The target is a DUF4476 domain-containing protein from Adineta steineri.

Target sequence: MNSYIFNNLINFSGKNGSIAEKLEIMKIAIGACGGITTSQLVQLMQFLPSDDDKLELAKTAYGYVRDPDSYYTNVGEAFSYDDTQAQLHAYIHRY

Starting antibody Fv, with each chain numbered sequentially: VH: EVQLVESGGGLVKPGGSLKLSCTASGFTFSFRFMSWVRQTPEKRLEWVAFINADGSLKYYPDTVKGRFTISRDNAENTLYLQMSSLKSEDTAIYYCARINHYLMEYWGLGTTLTVSS VL: DIQMTQSPSSLSASLGGRVTITCKASQDVIYYVAWYQHKPGKGPRLLIHYTSQRAPGIPSRFSGSGSGRDYSFSISNLEPEDVATYYCLQYNDGSSFGAGTKLELK

Backbone model:
Amino acid sequence: MNSYIFNNLINFSGKNGSIAEKLEIMKIAIGACGGITTSQLVQLMQFLPSDDDKLELAKTAYGYVRDPDSYYTNVGEAFSYDDTQAQLHAYIHRY
Amino acid sequence: EVQLVESGGGLVKPGGSLKLSCTASGFTFSFRFMSWVRQTPEKRLEWVAFINADGSLKYYPDTVKGRFTISRDNAENTLYLQMSSLKSEDTAIYYCARINHYLMEYWGLGTTLTVSS
Amino acid sequence: DIQMTQSPSSLSASLGGRVTITCKASQDVIYYVAWYQHKPGKGPRLLIHYTSQRAPGIPSRFSGSGSGRDYSFSISNLEPEDVATYYCLQYNDGSSFGAGTKLELK
Repeated sequence: MNSYIFNNLINFSGKNGSIAEKLEIMKIAIGACGGITTSQLVQLMQFLPSDDDKLELAKTAYGYVRDPDSYYTNVGEAFSYDDTQAQLHAYIHRY
Repeated sequence: EVQLVESGGGLVKPGGSLKLSCTASGFTFSFRFMSWVRQTPEKRLEWVAFINADGSLKYYPDTVKGRFTISRDNAENTLYLQMSSLKSEDTAIYYCARINHYLMEYWGLGTTLTVSS
Repeated sequence: DIQMTQSPSSLSASLGGRVTITCKASQDVIYYVAWYQHKPGKGPRLLIHYTSQRAPGIPSRFSGSGSGRDYSFSISNLEPEDVATYYCLQYNDGSSFGAGTKLELK
């Protein structure tokens, strides 16, 4: 994601607002801006309080990641529970 | 095994300066937002600084704004707090913390600053 | 800034008993409330976040609830290691802590 757009998204995510609103804006931005690095994705996930919300964002971002070889290592570290990381792995390999 | 170890605390006269350090291990430091939090002699906990992953965004409460500067060295896995124009009310145990949102997930052991004549 | 009014300031309770600590926010914090345990010589330990979610490794005898401005934290089946000071945190808009509750055993 372009650094100017990403910094604006970080500033938005640091403000008061519902989790659903933050998550929806993050998902839209990832889809619209031609991709995201795993470092950028982990930074956005830090604004989501639950592993369920983090997982939803991670699933949405999977096809847009510009450094896919780093995906499981970097994104997995952002979860509080090992079970959530296993759910992501199952989602990615569902086909 | 997240570990955060603060150092650099001591006794300083009012108007003085001091730099605190925090060494991080057990996680990818360069991906994480960090904060400094202090515990006053009255046992109150107060947030004092926030820094994002690359150090491009820094936030402070009004009580320390202009006097304290948070910084980080991602190559050395180290967080810093530069304090200047110190006042007696800055006397506290200073903790570094790894944060998620504004939530302190993991805290260090603390380092003590005493500001006294 | 959002202020957190924590009650009571101290508690005394028996082993195996139950205690409840409350925090009232000065405005709606939309479930962004956490609870910490703090013992002398150690850093604070996260117990509960997002009102009711236990941090990894935290036993089920620790629980939280609430909504809007009113939040509660409870410890059941009290053990000797639960002697500590407990703090609430709101993290909806910046970070603000309650004044703390010192828990002692009878």

Every structure and outcome here is a computed prediction, and none comes from a binding measurement.

What does light-chain Q53→T do in CDR-L2?

Result: The candidate ranks about level with the starting design, which remains the baseline. The glutamine only grazes the target's P49 and S50, and the shorter threonine makes no lasting contact. A few contacts appear elsewhere, including heavy-chain F50 against the target's F47, but bring no net advantage.

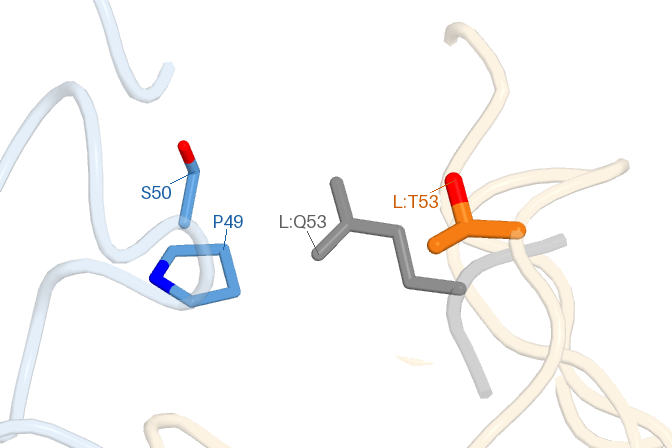
Light-chain Q53→T near the target's P49 and S50, with the old side chain in gray, the new one in orange and target residues in blue. Dashes in these pictures mark polar contacts in a single prediction; a bond that most other predictions lack is treated as absent in the text.

How do heavy-chain F31→M and R32→K fare together in CDR-H1?

Result: The calculation disfavors the pair. In the baseline, F31 rests against the target's S39 and N74, while R32 hydrogen-bonds to the backbone of its E77. Methionine is more flexible than phenylalanine, and lysine keeps arginine's charge but offers fewer hydrogen-bonding options. Either could matter, but the candidate has no reliable placement on the target to inspect.

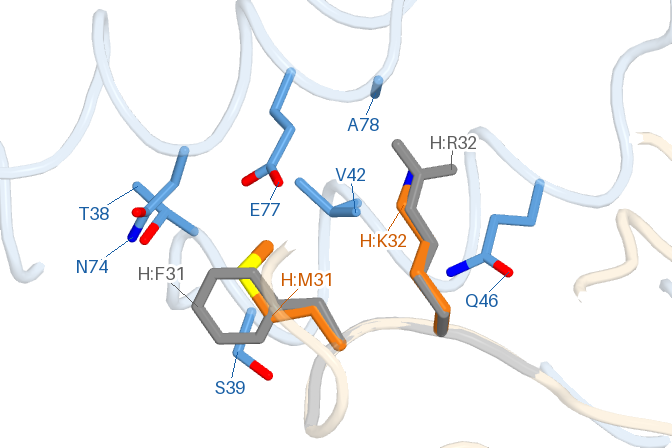
Heavy-chain F31→M and R32→K laid onto the baseline pose, near the target's S39, N74 and E77.

What about heavy-chain F33→T in CDR-H1 with light-chain R54→M in CDR-L2?

Result: This candidate ranks lower. Heavy-chain F33 lies against Q43, Q46 and F47 on a target helix, a surface that small, polar threonine would struggle to cover. Light-chain R54 bonds to the target's Y81 through its backbone, which methionine could also do. That makes the missing ring the likelier cause, though the pose is uncertain and the mutations are not separated.

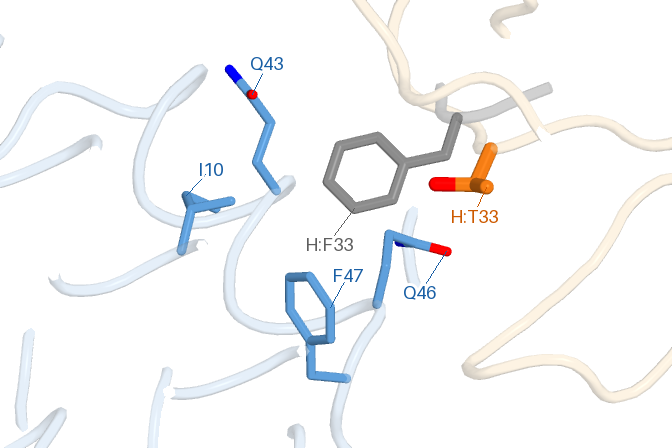
Heavy-chain F33→T beside the target's Q43, Q46 and F47.

What happens with heavy-chain L57→G in CDR-H2?

Result: Predicted affinity is lower. The leucine makes a hydrophobic contact with the target's I10, and glycine has no side chain to offer in its place. Lost packing or a looser loop could be responsible, although the model cannot place the candidate with confidence.

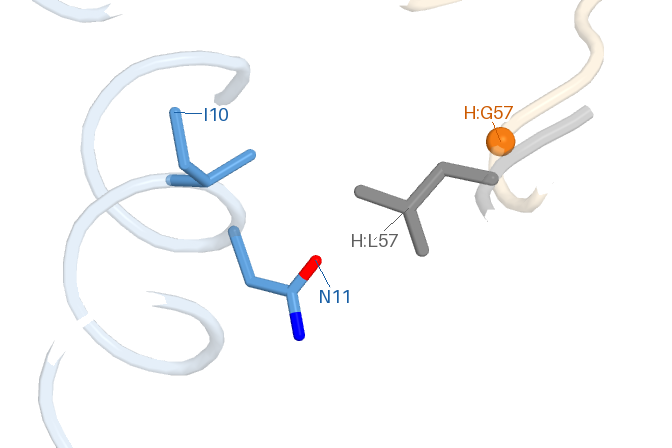
Heavy-chain L57→G near the target's I10 and N11.

How does heavy-chain F33→Y do on its own?

Result: The candidate is predicted to bind more weakly, and no dependable pose emerges. Tyrosine keeps the ring that meets the target's Q43, Q46 and F47, adding only a hydroxyl. That group may lack room, or may be buried without a hydrogen-bond partner.

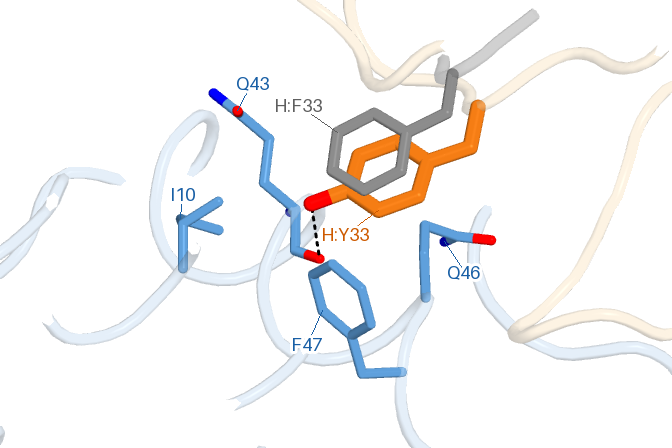
Heavy-chain F33→Y with the target's I10, Q43, Q46 and F47.

And heavy-chain F33→L?

Result: Leucine is disfavored too, with its position on the target unresolved. It is hydrophobic, but branched and smaller than the flat ring that covers the target's Q43, Q46 and F47. Taken with the tyrosine result, this suggests that the site needs phenylalanine's particular shape as well as its nonpolar character.

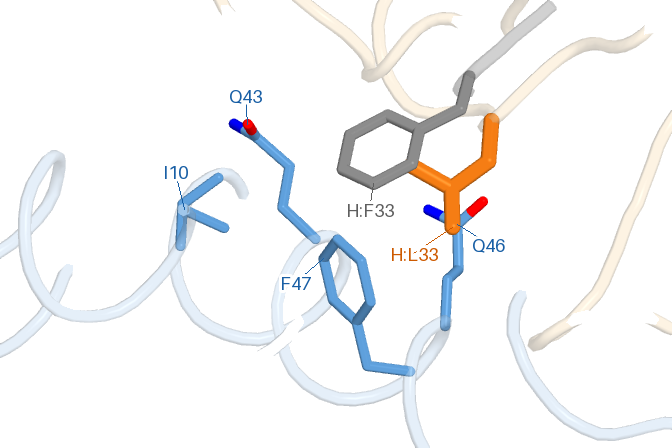
Heavy-chain F33→L facing the target's Q43, Q46 and F47.

What comes of pairing heavy-chain F31→L with light-chain R54→L?

Result: The pair ranks higher, and both mutations enter the baseline. Heavy-chain L31 keeps the packing against the target's S39 and N74 and adds a hydrogen bond from its own backbone to Q46. Light-chain L54 preserves the backbone bond to the target's Y81. Neither position seems to need its original side chain. The smaller residue at 31 may let CDR-H1 settle closer, but the gain cannot be assigned to either mutation alone.

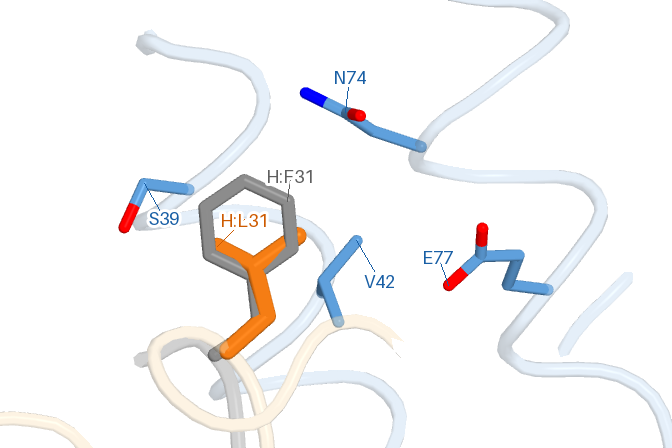
Heavy-chain F31→L among the target's S39, V42, N74 and E77.

How does heavy-chain F33→Y fare alongside heavy-chain N100→Q in CDR-H3?

Result: Predicted affinity is far lower than for the new baseline. There, F33 has its usual packing plus a backbone hydrogen bond to the target's Q46, and N100 also leans on Q46. Tyrosine was already disfavored alone, and the longer glutamine may add crowding around the same target residue. With no trustworthy pose, that remains a guess.

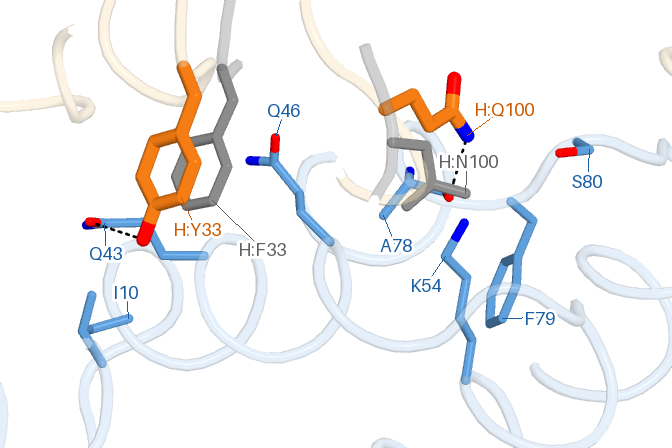
Heavy-chain F33→Y and N100→Q near the target's Q43, Q46, K54 and S80.

What do light-chain Q53→V in CDR-L2 and N92→K in CDR-L3 do together?

Result: The calculation strongly disfavors them and settles on no clear pose. Light-chain Q53 has no persistent contact in the baseline, whereas N92 hydrogen-bonds to N16 in a target loop. Replacing that compact amide with a long, charged lysine is the more obvious suspect, although valine may contribute.

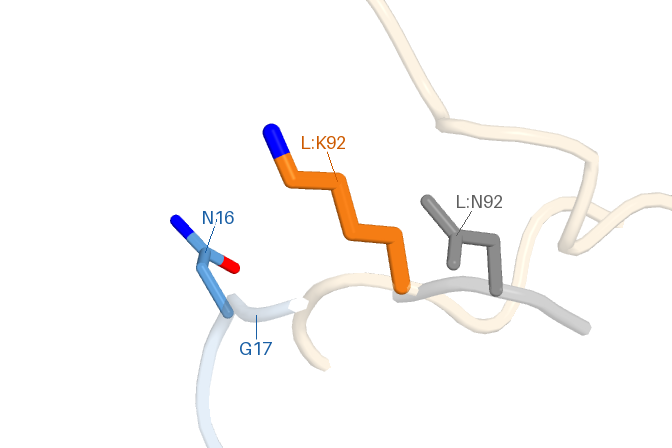
Light-chain N92→K next to the target's N16 and G17.

What is the effect of heavy-chain H101→Y in CDR-H3?

Result: The candidate is predicted to bind much more tightly and becomes the baseline. Histidine packs against the target's F47 and forms a backbone-to-backbone hydrogen bond with Q46. Tyrosine keeps both, extends the packing to I19 and P49, and hydrogen-bonds to K22, a bond histidine made in the starting design but not in the outgoing baseline. The larger ring with its polar tip seems well matched to a hydrophobic patch bordered by lysine.

Other heavy-chain residues adjust as well. F50 meets the target's F47, N52 bonds to Q43 and Y59 packs against G14, while N100 stops packing against Q46.

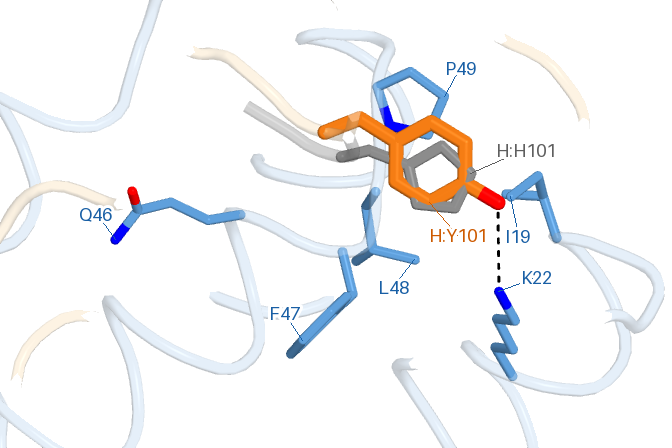
Heavy-chain H101→Y among the target's I19, K22, Q46, F47 and P49.

Next door, what does heavy-chain N100→T do?

Result: It ranks far lower. In the current baseline, the asparagine hydrogen-bonds both to the target's K54 and to the backbone of its P49. Threonine keeps the K54 bond but loses the one to P49. An amide can donate and accept hydrogen bonds through separate atoms, and the shorter threonine probably cannot span these partners.

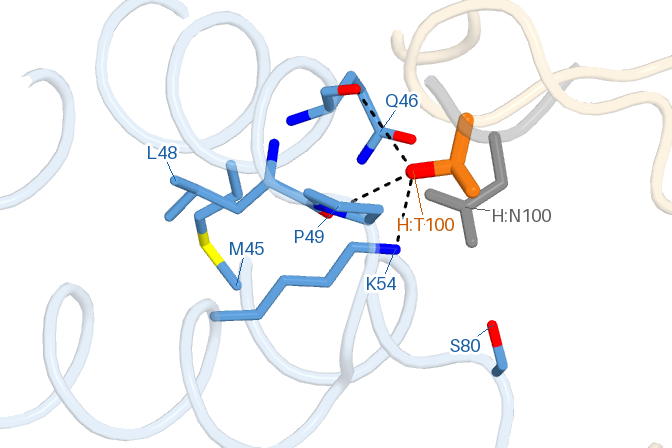
Heavy-chain N100→T near the target's Q46, P49 and K54.

How about heavy-chain F33→D with heavy-chain N52→Y in CDR-H2?

Result: Much weaker binding is predicted, and the docking is uncertain. Aspartate puts a charge where a nonpolar ring covered the target's Q43, Q46 and F47. Tyrosine adds bulk where a small amide hydrogen-bonded to Q43. Both changes affect the same stretch of helix, and their costs cannot be told apart.

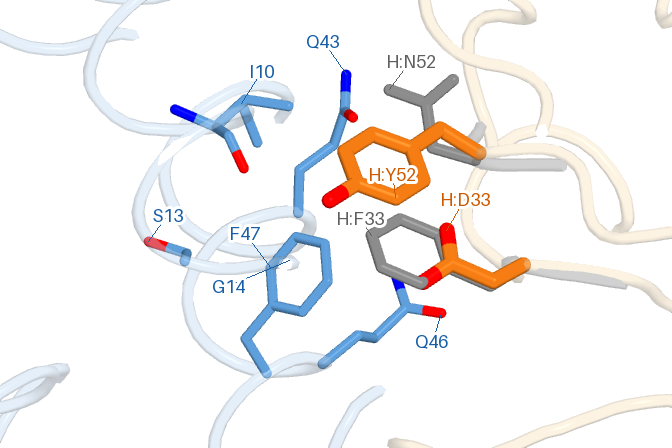
Heavy-chain F33→D and N52→Y laid onto the baseline pose, near the target's Q43, Q46 and F47.

What follows from light-chain Y32→R in CDR-L1?

Result: The candidate ranks lower. Tyrosine covers the target's I19 and P49, while arginine retains only P49. Heavy-chain Y101 also loses its bond to the target's K22, heavy-chain N100 its bond to P49, and heavy-chain F50 its contact with F47. New hydrogen bonds to the target's S80, Y81 and N16 do not compensate. The light-chain ring may help support CDR-H3 on the hydrophobic patch they share.

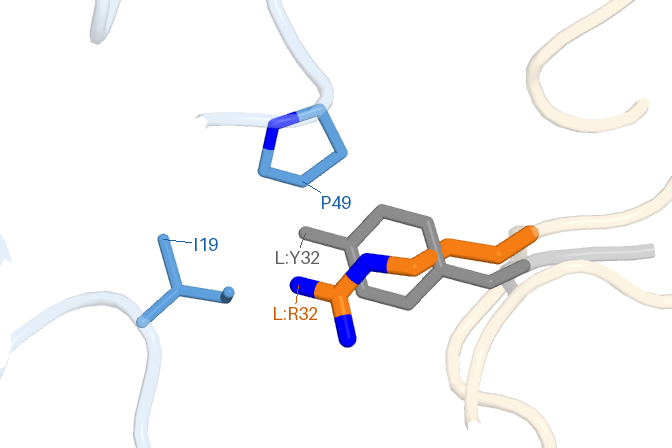
Light-chain Y32→R beside the target's I19 and P49.

What does light-chain D93→Y do in CDR-L3?

Result: Predicted affinity is essentially unchanged, so the baseline stays. Aspartate only brushes the target's N16, whereas tyrosine lies against both K15 and N16. The ring is tolerated, but extra packing on this polar loop appears to be worth little.

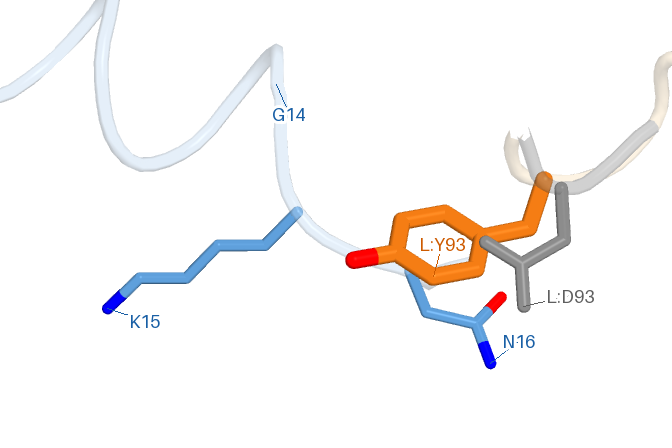
Light-chain D93→Y along the target's G14, K15 and N16.

How do heavy-chain R32→D and N100→V fare as a pair?

Result: They are heavily disfavored, and the model finds no convincing placement. Aspartate removes the arginine that bonds to the target's E77 backbone and brings a negative charge near that glutamate. Valine's side chain cannot form asparagine's hydrogen bonds to the target's P49 and K54. Either loss could account for the drop.

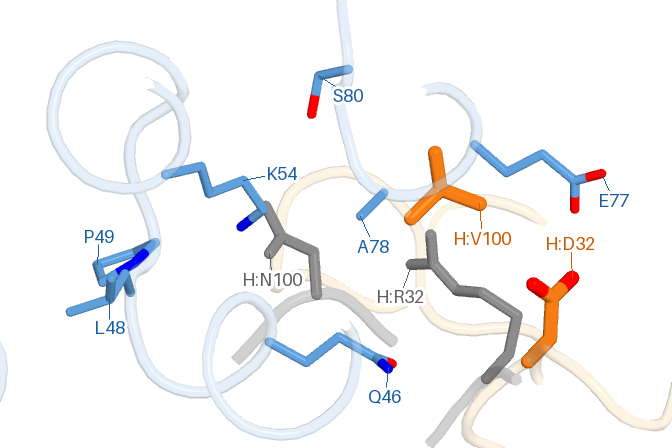
Heavy-chain R32→D and N100→V laid onto the baseline pose, near the target's P49, K54 and E77.

What happens when heavy-chain K58→I in CDR-H2 joins light-chain D93→N?

Result: The candidate is predicted to bind more tightly, and both mutations are kept. Light-chain N93 packs against the target's N16 and hydrogen-bonds to it, which plausibly reflects the good fit between neutral amides. Heavy-chain position 58 has no sustained target contact before or after, but its neighbor L57 now reaches the target's F47 as heavy-chain F50 lets go. The new bond is the most visible explanation, though an indirect effect of isoleucine is also possible.

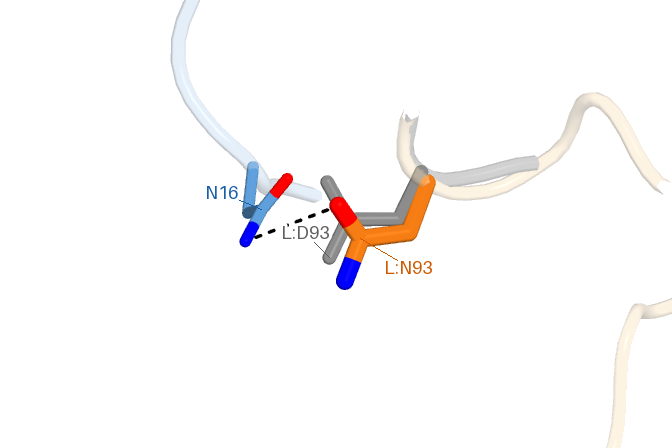
Light-chain D93→N with the target's N16.

That candidate is the best overall. It carries heavy-chain F31→L, K58→I and H101→Y with light-chain R54→L and D93→N, ranks far higher than the starting design, and has a confidently predicted interface.

Final sequence: VH: EVQLVESGGGLVKPGGSLKLSCTASGFTFSLRFMSWVRQTPEKRLEWVAFINADGSLIYYPDTVKGRFTISRDNAENTLYLQMSSLKSEDTAIYYCARINYYLMEYWGLGTTLTVSS VL: DIQMTQSPSSLSASLGGRVTITCKASQDVIYYVAWYQHKPGKGPRLLIHYTSQLAPGIPSRFSGSGSGRDYSFSISNLEPEDVATYYCLQYNNGSSFGAGTKLELK

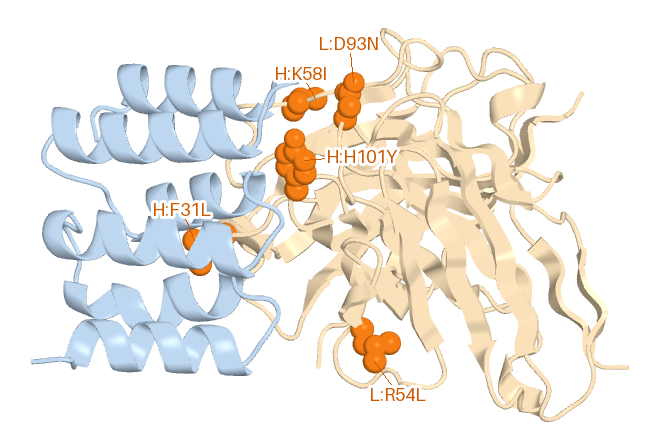
The final complex, with the target in pale blue, the binder in pale orange and side chains that differ from the start as orange spheres.

For this target, the predictions favor aromatic rings over the surface formed by its I19, Q43, Q46, F47 and P49, with a specific ring for each spot. Heavy-chain 33 does best as phenylalanine. Heavy-chain 101 prefers tyrosine, which fills out the hydrophobic patch and reaches the target's K22, and light-chain Y32 covers I19 and P49 alongside it. Heavy-chain L57 extends the nonpolar contact to the target's I10.

Around that core, the calculation favors well-placed polar groups. Asparagine at heavy-chain 100 bridges the target's P49 backbone and K54. With less certainty, since they were changed only in pairs, it favors heavy-chain R32 at the target's E77, heavy-chain N52 at Q43, and light-chain asparagines at 92 and 93 near N16. Leucine suits heavy-chain 31 and light-chain 54 when introduced together.

The predictions argue against replacing heavy-chain F33, even conservatively, stripping the side chain from heavy-chain L57, giving up the amide at heavy-chain 100, or putting arginine in place of light-chain Y32. Extra bulk against the target's K15 and N16 brings no predicted gain by itself.